A review of minibinder changes against an Rrf2 family protein

The target, an Rrf2 family protein from Actinomycetes, possibly a single domain of it: MLDIRFSSGLMAMLILAAAEEDGAPTLSSAQLAERMDTNASLVRKLLVPLARAELVVCTKGRAGGARLARPAEQITLAEIYRCSTGDKPLWNCRSGNEHDCRVAANAQSYFAELTAEAEQAVLGALGDRTLADGVRELQRLDREPSTSPAGTPHETASVEGLGRGK

The starting design, a minibinder of 68 residues: GSSMTKEEMIAQLREAFKDDISEEEFNRLLNIALDKVFSGKDTGSYKEAFDIFVDLYLEENGLYIFAD

A model of the two together, with the target as the first chain:
Amino acid sequence: MLDIRFSSGLMAMLILAAAEEDGAPTLSSAQLAERMDTNASLVRKLLVPLARAELVVCTKGRAGGARLARPAEQITLAEIYRCSTGDKPLWNCRSGNEHDCRVAANAQSYFAELTAEAEQAVLGALGDRTLADGVRELQRLDREPSTSPAGTPHETASVEGLGRGK
Amino acid sequence: GSSMTKEEMIAQLREAFKDDISEEEFNRLLNIALDKVFSGKDTGSYKEAFDIFVDLYLEENGLYIFAD
């Protein structure tokens, strides 16, 4: 089950971080929604877990909006992952009834074990990367647009050959 | 841009709330949102009803963060 909440949460956080660098640190839900190509009400829904985790500050009123609660250098991608996915595991076992079959009887525990290992791998891959690292990478990509077509060709390893000296 | 259809609104709301509310609660909120926008009028939009649905959910669950 793919969950797009992390990518949506990260996108919102990256937009806020970039806006802060551009001198406009507070964006309304409408301004975020425009940049995310989604509805302002869904942005308000998306911001709930981010605000509860103190990653954003939301202000009410006509001049209200969202801004980063901390400097982008102090917000990790792992924090955004955890609050965006909540308690939902990557993989759920269906609710088990009591069974005589040892596979059915133990599936929930086994899947919980696998899920925990997979989630550790995700967090390990995110590492200590910060939101500021993300903004810098986006700036690098913007300055050096790819000329490759969609779908990068696989590199084929060549066995280094016999040298014919010259 | 384009105008949102009723079918598009319902499909997007079902996806956004698939893990959050029961079918019974979904239909209740949908009916309230549609009524608020289209009660005796032809001038409403399904985008407006979409937004009302989501904001009603947030308000009723104490999840309201900000307006605007």
């Amino acid at each position: 089950m793919l969950d797009i909440r992390f990518s949506s949460g990260l996108m919102a956080m990256l937009i806020l971080a970039a806006a802060e660098e551009d001198g406009a640190p507070t964006l309304s839900s409408a301004q975020l929604a425009e940049r995310m190509d989604t509805n302002a009400s869904l942005v308000r829904k998306l911001l709930v877990p981010l605000a509860r985790a103190e990653l954003v500050v939301c202000t009410k009123g006509r001049a209200g909006g969202a801004r980063l609660a901390r400097p982008a250098e102090q917000i990790t991608l792992a924090e955004i992952y955890r609050c965006s996915t909540g308690d939902k595991p990557l993989w759920n076992c269906r609710s088990g009834n009591e069974h005589d079959c040892r596979v059915a009887a133990n599936a929930q525990s086994y899947f919980a074990e696998l899920t925990a290992e997979a989630e550790q791998a995700v967090l390990g891959a995110l590492g200590d990367r910060t939101l500021a690292d993300g903004v810098r990478e986006l700036q690098r990509l913007d300055r050096e647009p790819s000329t490759s077509p969609a779908g990068t060709p696989h590199e084929t390893a060549s066995v280094e050959g016999l040298g014919r000296g010259k | 841009g384009s105008s949102m259809t009723k079918e598009e609104m319902i499909a997007q709301l079902r996806e956004a709330f698939k893990d959050d509310i029961s079918e019974e609660e979904f239909n209740r909120l949908l009916n309230i949102a549609l009524d608020k926008v289209f009660s005796g009028k032809d001038t409403g939009s399904y985008k407006e009803a979409f937004d009302i649905f989501v904001d009603l959910y947030l308000e009723e669950n104490g999840l309201y963060i900000f307006a605007d």

The site centres on a helical stretch of the target carrying Ser41, Arg44, Lys45, Leu47 and Val48, beside a strand carrying Cys58 and Thr59. The binder meets it with its third helix, its C-terminal tail, and the end of its first helix with the loop that follows. All structures and binding effects here are computed, not measured, and may be mistaken.

The first mutant alters the binder through Val54Thr, and predicted affinity falls sharply. Both side chains rest against the target's Ser41 from the third helix, and the mutant even adds a hydrogen bond from binder Lys47 to target Asn39. The contacts do not explain the loss, though a hydroxyl in place of a methyl may be costly in a sheltered spot.

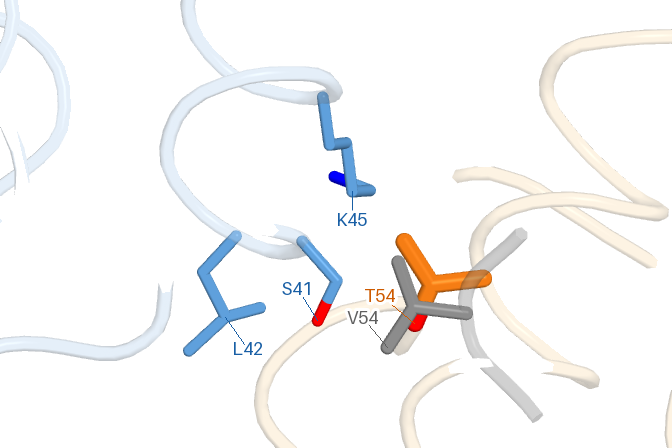
Val54Thr beside target Ser41, Leu42 and Lys45, with the old side chain gray, the new one orange and the target's residues blue. Only one of the repeated predictions is pictured each time, with dashes for its possible hydrogen bonds; the discussion ignores those that don't recur across predictions.

Ile65Pro renders the binder stickier toward the target in the model. In the tail, isoleucine touches target Val48 and Cys58; proline keeps these and also reaches Arg44 and Leu47, while binder Tyr64 settles against target Arg44. The ring probably restrains the tail in a shape that fits this largely nonpolar patch. Pro65 is carried forward.

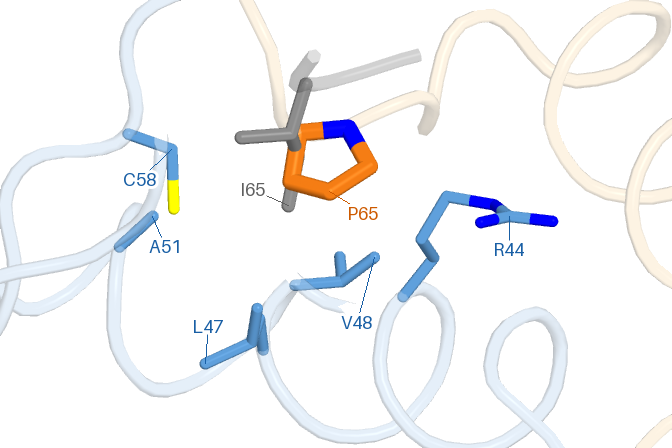
Ile65Pro with target Arg44, Leu47, Val48, Ala51 and Cys58.

Phe66Trp, compared with the best design so far, is predicted to reduce affinity. The tail's phenylalanine lies among target Ser29, Arg44, Leu47, Cys58, Thr59, Lys60 and Gly65. Tryptophan gains a hydrogen bond to the Thr59 backbone but loses Ser29 and Gly65, suggesting that the larger ring sits less well in the pocket.

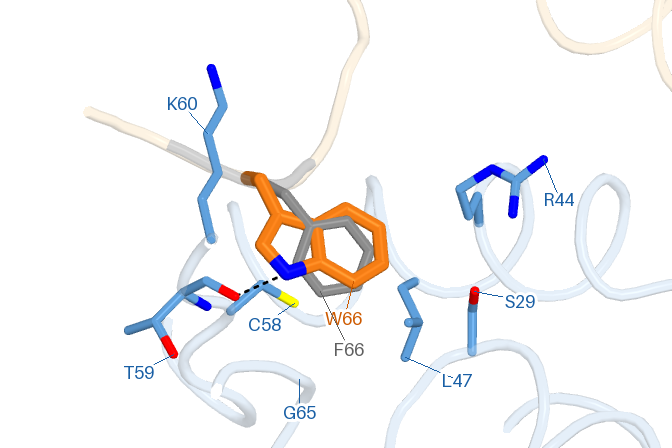
Phe66Trp among target Ser29, Arg44, Leu47, Cys58, Thr59, Lys60 and Gly65.

The form with Ser2Pro, Asn31Asp and Tyr64Ile is expected to perform far worse than the best design so far. Positions 2 and 31 have no lasting target contact before or after. Ile64 gives up tyrosine's packing on target Arg44 and only grazes Lys60. Binder Leu58 also loses target Arg44, and Pro65 loses target Leu47, despite new hydrogen bonds from binder Asp51 to target Asn39 and Asp68 to target Ser29. Lost packing is a plausible cause, but no change is isolated.

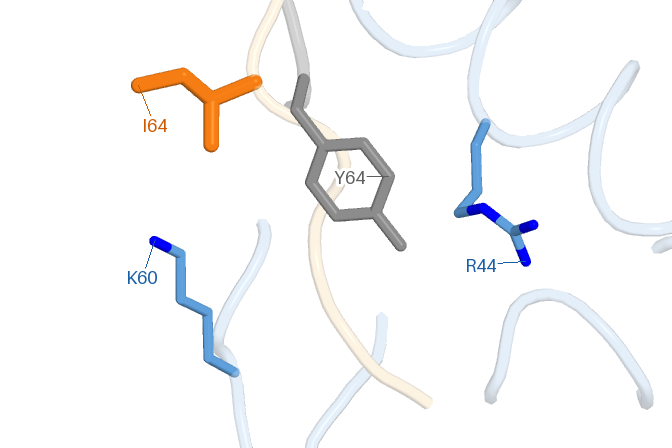
Tyr64Ile with target Arg44 and Lys60.

With Met4Leu, Phe66His and Ala67Tyr together, modelled affinity drops steeply. Position 4 stays off the interface. His66 keeps much of the pocket but loses target Thr59 and Lys60, while Tyr67 leans on Lys60, which alanine only brushes. Binder Pro65 slips off target Leu47, and binder Asp68 gains a hydrogen bond to target Ser29. A more polar ring may suit the pocket poorly, although the three changes cannot be separated here.

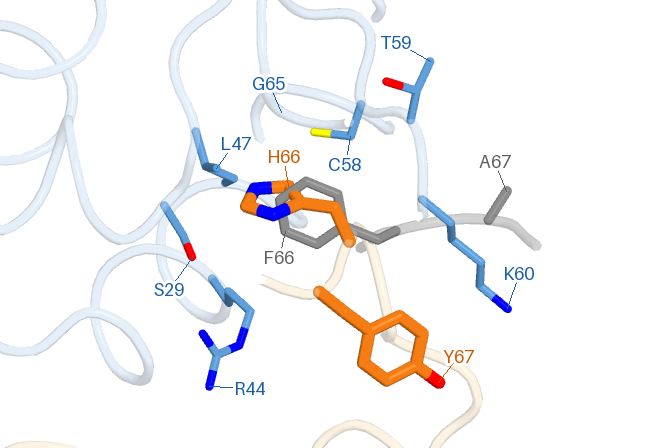
Phe66His and Ala67Tyr near target Ser29, Arg44, Leu47 and Cys58 to Lys60.

Asp20Tyr, Asp55Glu and Leu58Val make the binder much less sticky by prediction. Beforehand, Asp20 forms a salt bridge with target Lys45, Asp55 forms one with target Arg44, and Leu58 lies against both partners. The mutant cannot be placed reliably on the target, so its contacts are unknown. Removing a charge, lengthening an acid and shortening the leucine could each contribute.

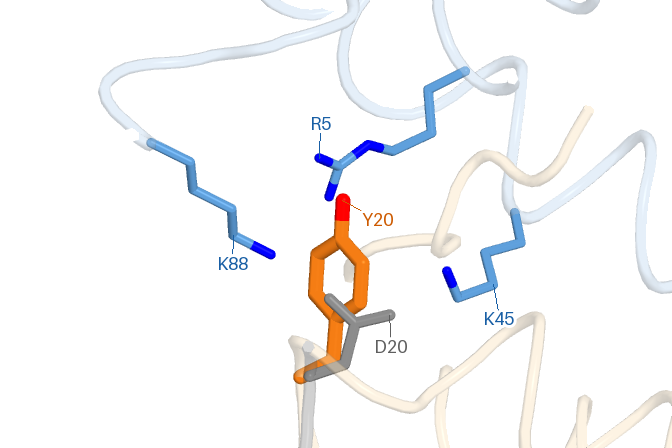
Asp20Tyr, with the mutant laid onto the earlier design's pose, near target Arg5, Lys45 and Lys88.

Val54Leu is predicted to weaken binding greatly. In the best design so far, valine fits against target Ser41 and Lys45; with leucine, no dependable binding pose emerges. Taken with the threonine result, this suggests that the position needs a side chain both small and nonpolar.

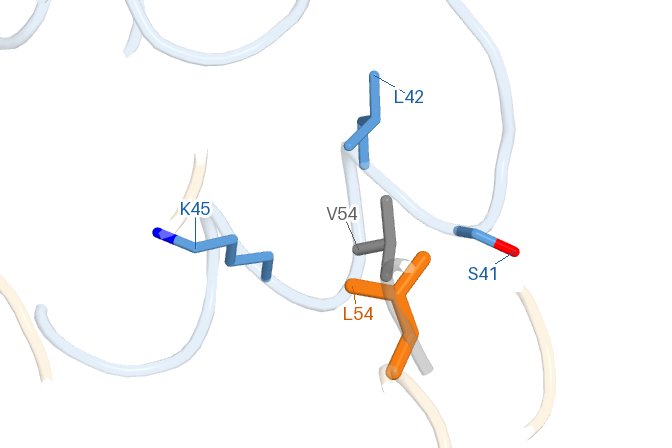
Val54Leu beside target Ser41, Leu42 and Lys45.

The mutant combining Asp19Lys, Pro65Lys and Phe66Trp fares far worse in the calculation. It adopts a different pose. Asp19's salt bridge to target Arg5 and its hold on Lys88 give way to a faint touch on target Gly86 and Asp87. Lys65 trades proline's patch for target Val57 and backbone hydrogen bonds with Cys58 and Lys60, and Trp66 retains only target Lys60. Added positive charge may be unwelcome on this basic surface, though the blame cannot be divided.

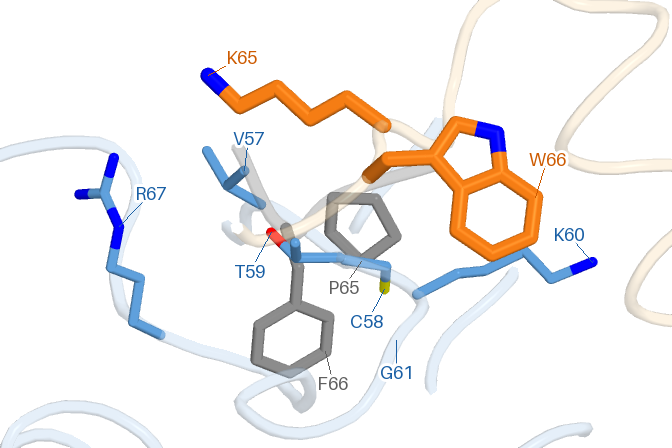
Phe66Trp and Pro65Lys, with the old binder laid onto the new pose, near target Val57 to Gly61 and Arg67.

When the binder takes on Gly62Thr, its predicted affinity falls. Glycine barely reaches target Arg52, and threonine has no steady contact, so the interface explains little. The loop leading into the tail may need a backbone shape that glycine adopts more easily.

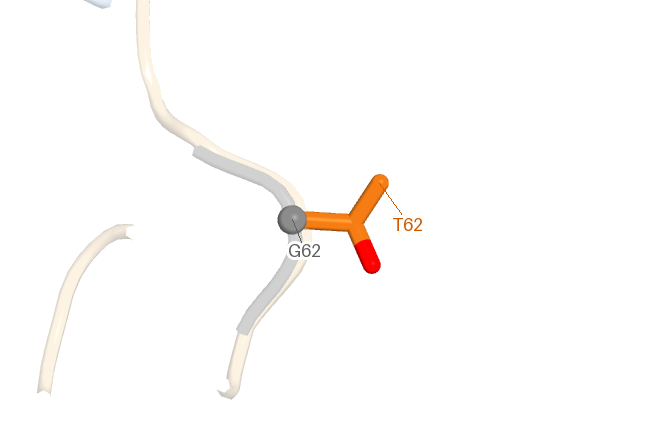
Gly62Thr, with no target residue close enough to be drawn.

Phe66His alone leaves the modelled binder far less sticky. The pose shifts, histidine keeps only target Lys60 from phenylalanine's pocket, and binder Tyr64 comes off target Arg44. With histidine smaller and more polar, and tryptophan bulkier, the pocket appears to prefer phenylalanine's size and plain hydrocarbon ring.

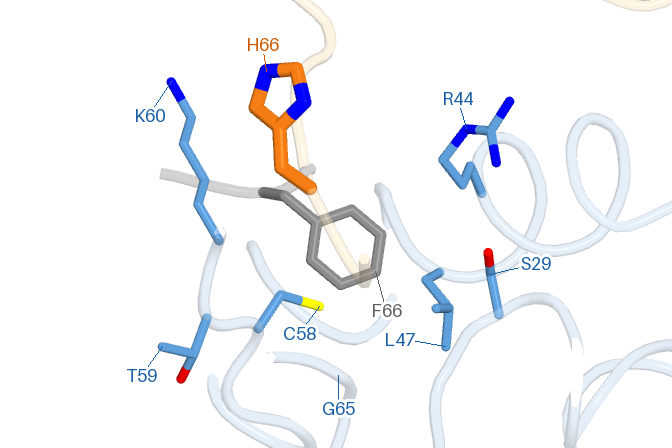
Phe66His with target Ser29, Arg44, Leu47, Cys58, Thr59, Lys60 and Gly65.

Gly1Ser, Ile21Val and Ala67Lys, compared with the best design so far, are predicted to enhance affinity. Positions 1 and 21 make no steady target contact in either form. Where Ala67 only skims target Cys58, Thr59 and Lys60, Lys67 forms backbone-to-backbone hydrogen bonds with Cys58 and Lys60, much as a neighbouring strand would. That pairing is a plausible reason, but the lysine is not tested alone. All three changes are carried forward.

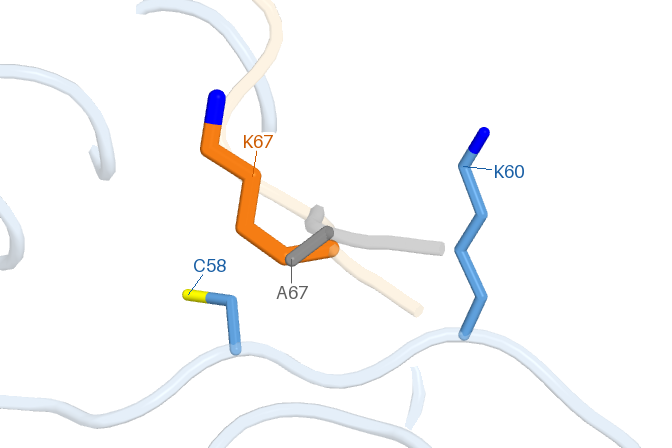
Ala67Lys alongside target Cys58 and Lys60.

The Asp19Glu form is expected to perform on a par with the best design so far. Either acid forms a salt bridge with target Arg5 and rests against Lys88, so the loop seems able to absorb the extra length. Asp19 stays.

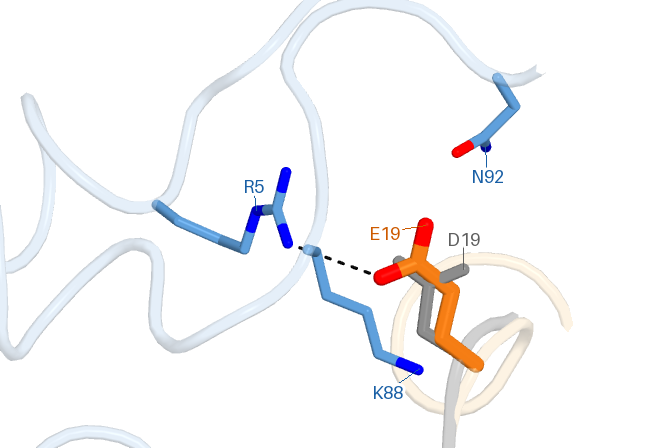
Asp19Glu with target Arg5, Lys88 and Asn92.

Under Ser1Gly, Tyr64Asn and Pro65Leu, computed affinity declines sharply. Position 1 remains clear of the target. Asn64 leaves target Arg44 and scarcely meets Lys60, while Leu65 keeps target Val48 and Cys58 but loses Arg44 and Leu47. Binder Lys67 also loses its backbone pairing, which suggests that the tail's contacts depend on one another.

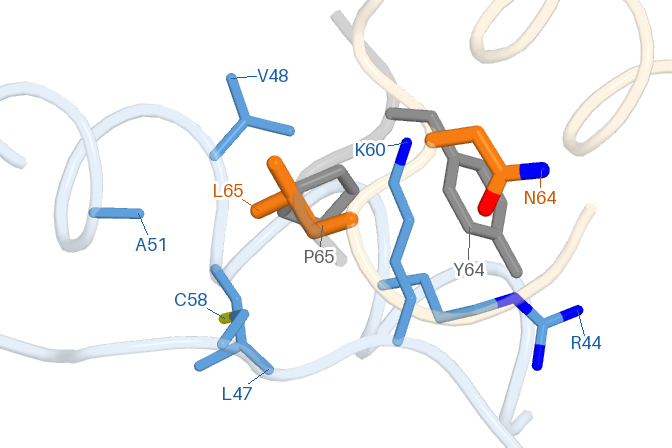
Pro65Leu and Tyr64Asn near target Arg44, Leu47, Val48, Cys58 and Lys60.

Leu58Phe, Phe66Met and Lys67Ser render the binder much less sticky in the prediction. The original residues supply packing on target Arg44 and Lys45, the ring in the pocket, and the pairing with target Cys58 and Lys60. No trustworthy pose is found for the mutant, so it is unclear which of these is disturbed most.

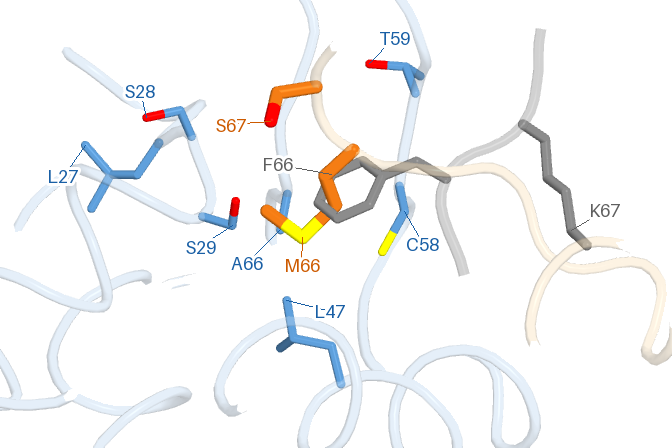
Phe66Met and Lys67Ser near target Ser29, Leu47, Cys58 and Thr59.

Phe17Leu, Asn31Glu and Ile32Lys are predicted to preserve affinity. At the end of the first helix, leucine lies against target Lys45 as phenylalanine does, and positions 31 and 32 in the second helix stay away from the target. The salt bridge from binder Asp19 to target Arg5 disappears at no evident cost. These changes are not kept.

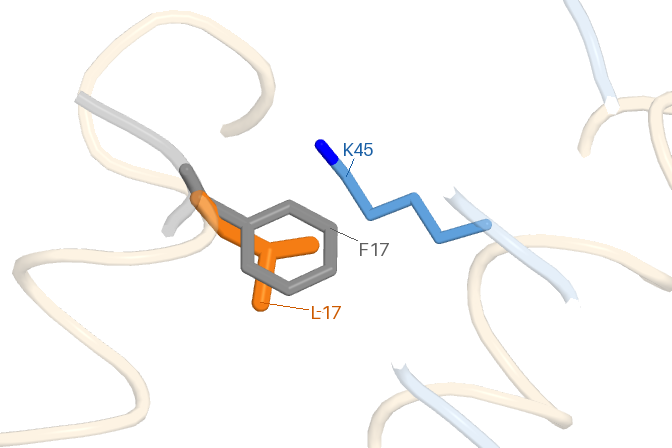
Phe17Leu, from the triple mutant, against target Lys45.

On its own, the Phe17Leu form performs about as well as the best design so far in the model. Again the packing on target Lys45 survives and binder Asp19 loses its bridge to target Arg5. Neither an aromatic ring here nor that bridge seems essential. Phe17 stays.

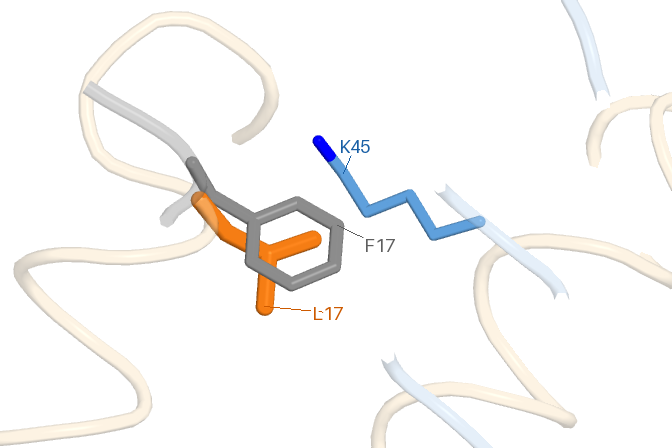
Phe17Leu alone against target Lys45.

The binder is next modified through Glu59Ile, and expected affinity holds steady. Neither side chain makes lasting contact with the target from this spot on the third helix, which probably explains the indifference. Glu59 stays.

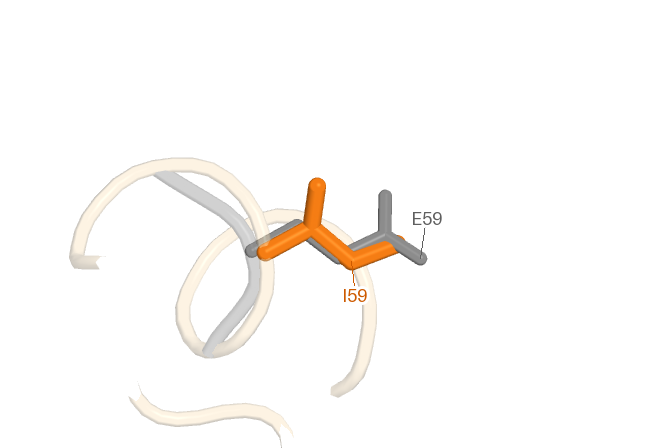
Glu59Ile, with no target residue near enough to be drawn.

Leu58Ser makes the binder far less sticky, as computed. Leucine lies against target Arg44 and Lys45, whose long hydrocarbon stems offer a nonpolar surface; with serine, the model finds no convincing pose. A short polar side chain probably cannot cover that surface, and may also weaken the binder's own packing.

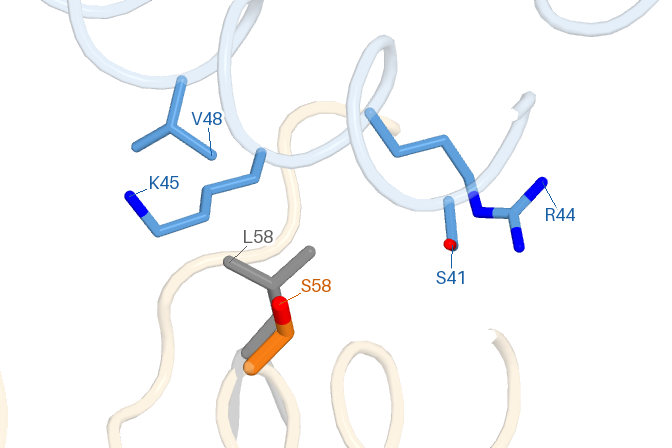
Leu58Ser near target Ser41, Arg44, Lys45 and Val48.

The best design overall carries Gly1Ser, Ile21Val, Ile65Pro and Ala67Lys. It is predicted to bind far better than the start, and its interface is modelled with confidence.

Its sequence is: SSSMTKEEMIAQLREAFKDDVSEEEFNRLLNIALDKVFSGKDTGSYKEAFDIFVDLYLEENGLYPFKD

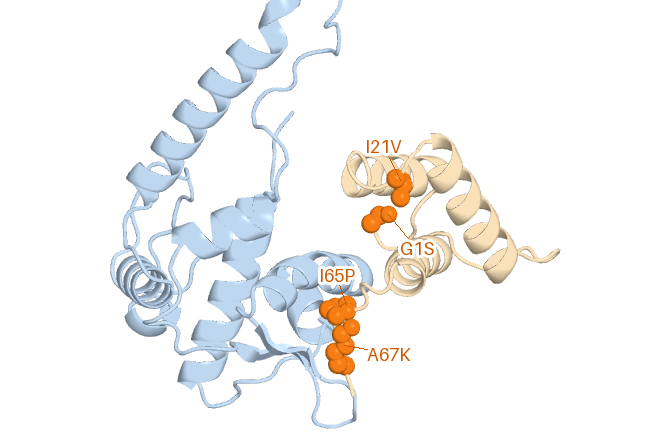
The whole final complex, with the target pale blue, the binder pale orange and side chains that differ from the start as orange spheres.

For this target, the predictions favor closely fitted nonpolar packing flanked by acids. On the binder's third helix, that means a small nonpolar valine at 54 against target Ser41, and leucine at 58 across target Arg44 and Lys45. In the tail, they favor glycine at 62, proline at 65 over target Leu47 and Val48, and phenylalanine at 66 in the adjacent pocket. Tyr64 on target Arg44, the backbone pairing of Lys67 with target Cys58 and Lys60, and the salt bridges from Asp20 and Asp55 to target Lys45 and Arg44 look worth keeping, though these positions are only varied alongside others.

The predictions leave room for leucine at binder position 17, either acid at 19, and substitutions off the interface at 31, 32 and 59. They disfavor polarity or extra bulk at 54, a small polar residue at 58, histidine or tryptophan at 66, and trading the tail's packing for scattered hydrogen bonds.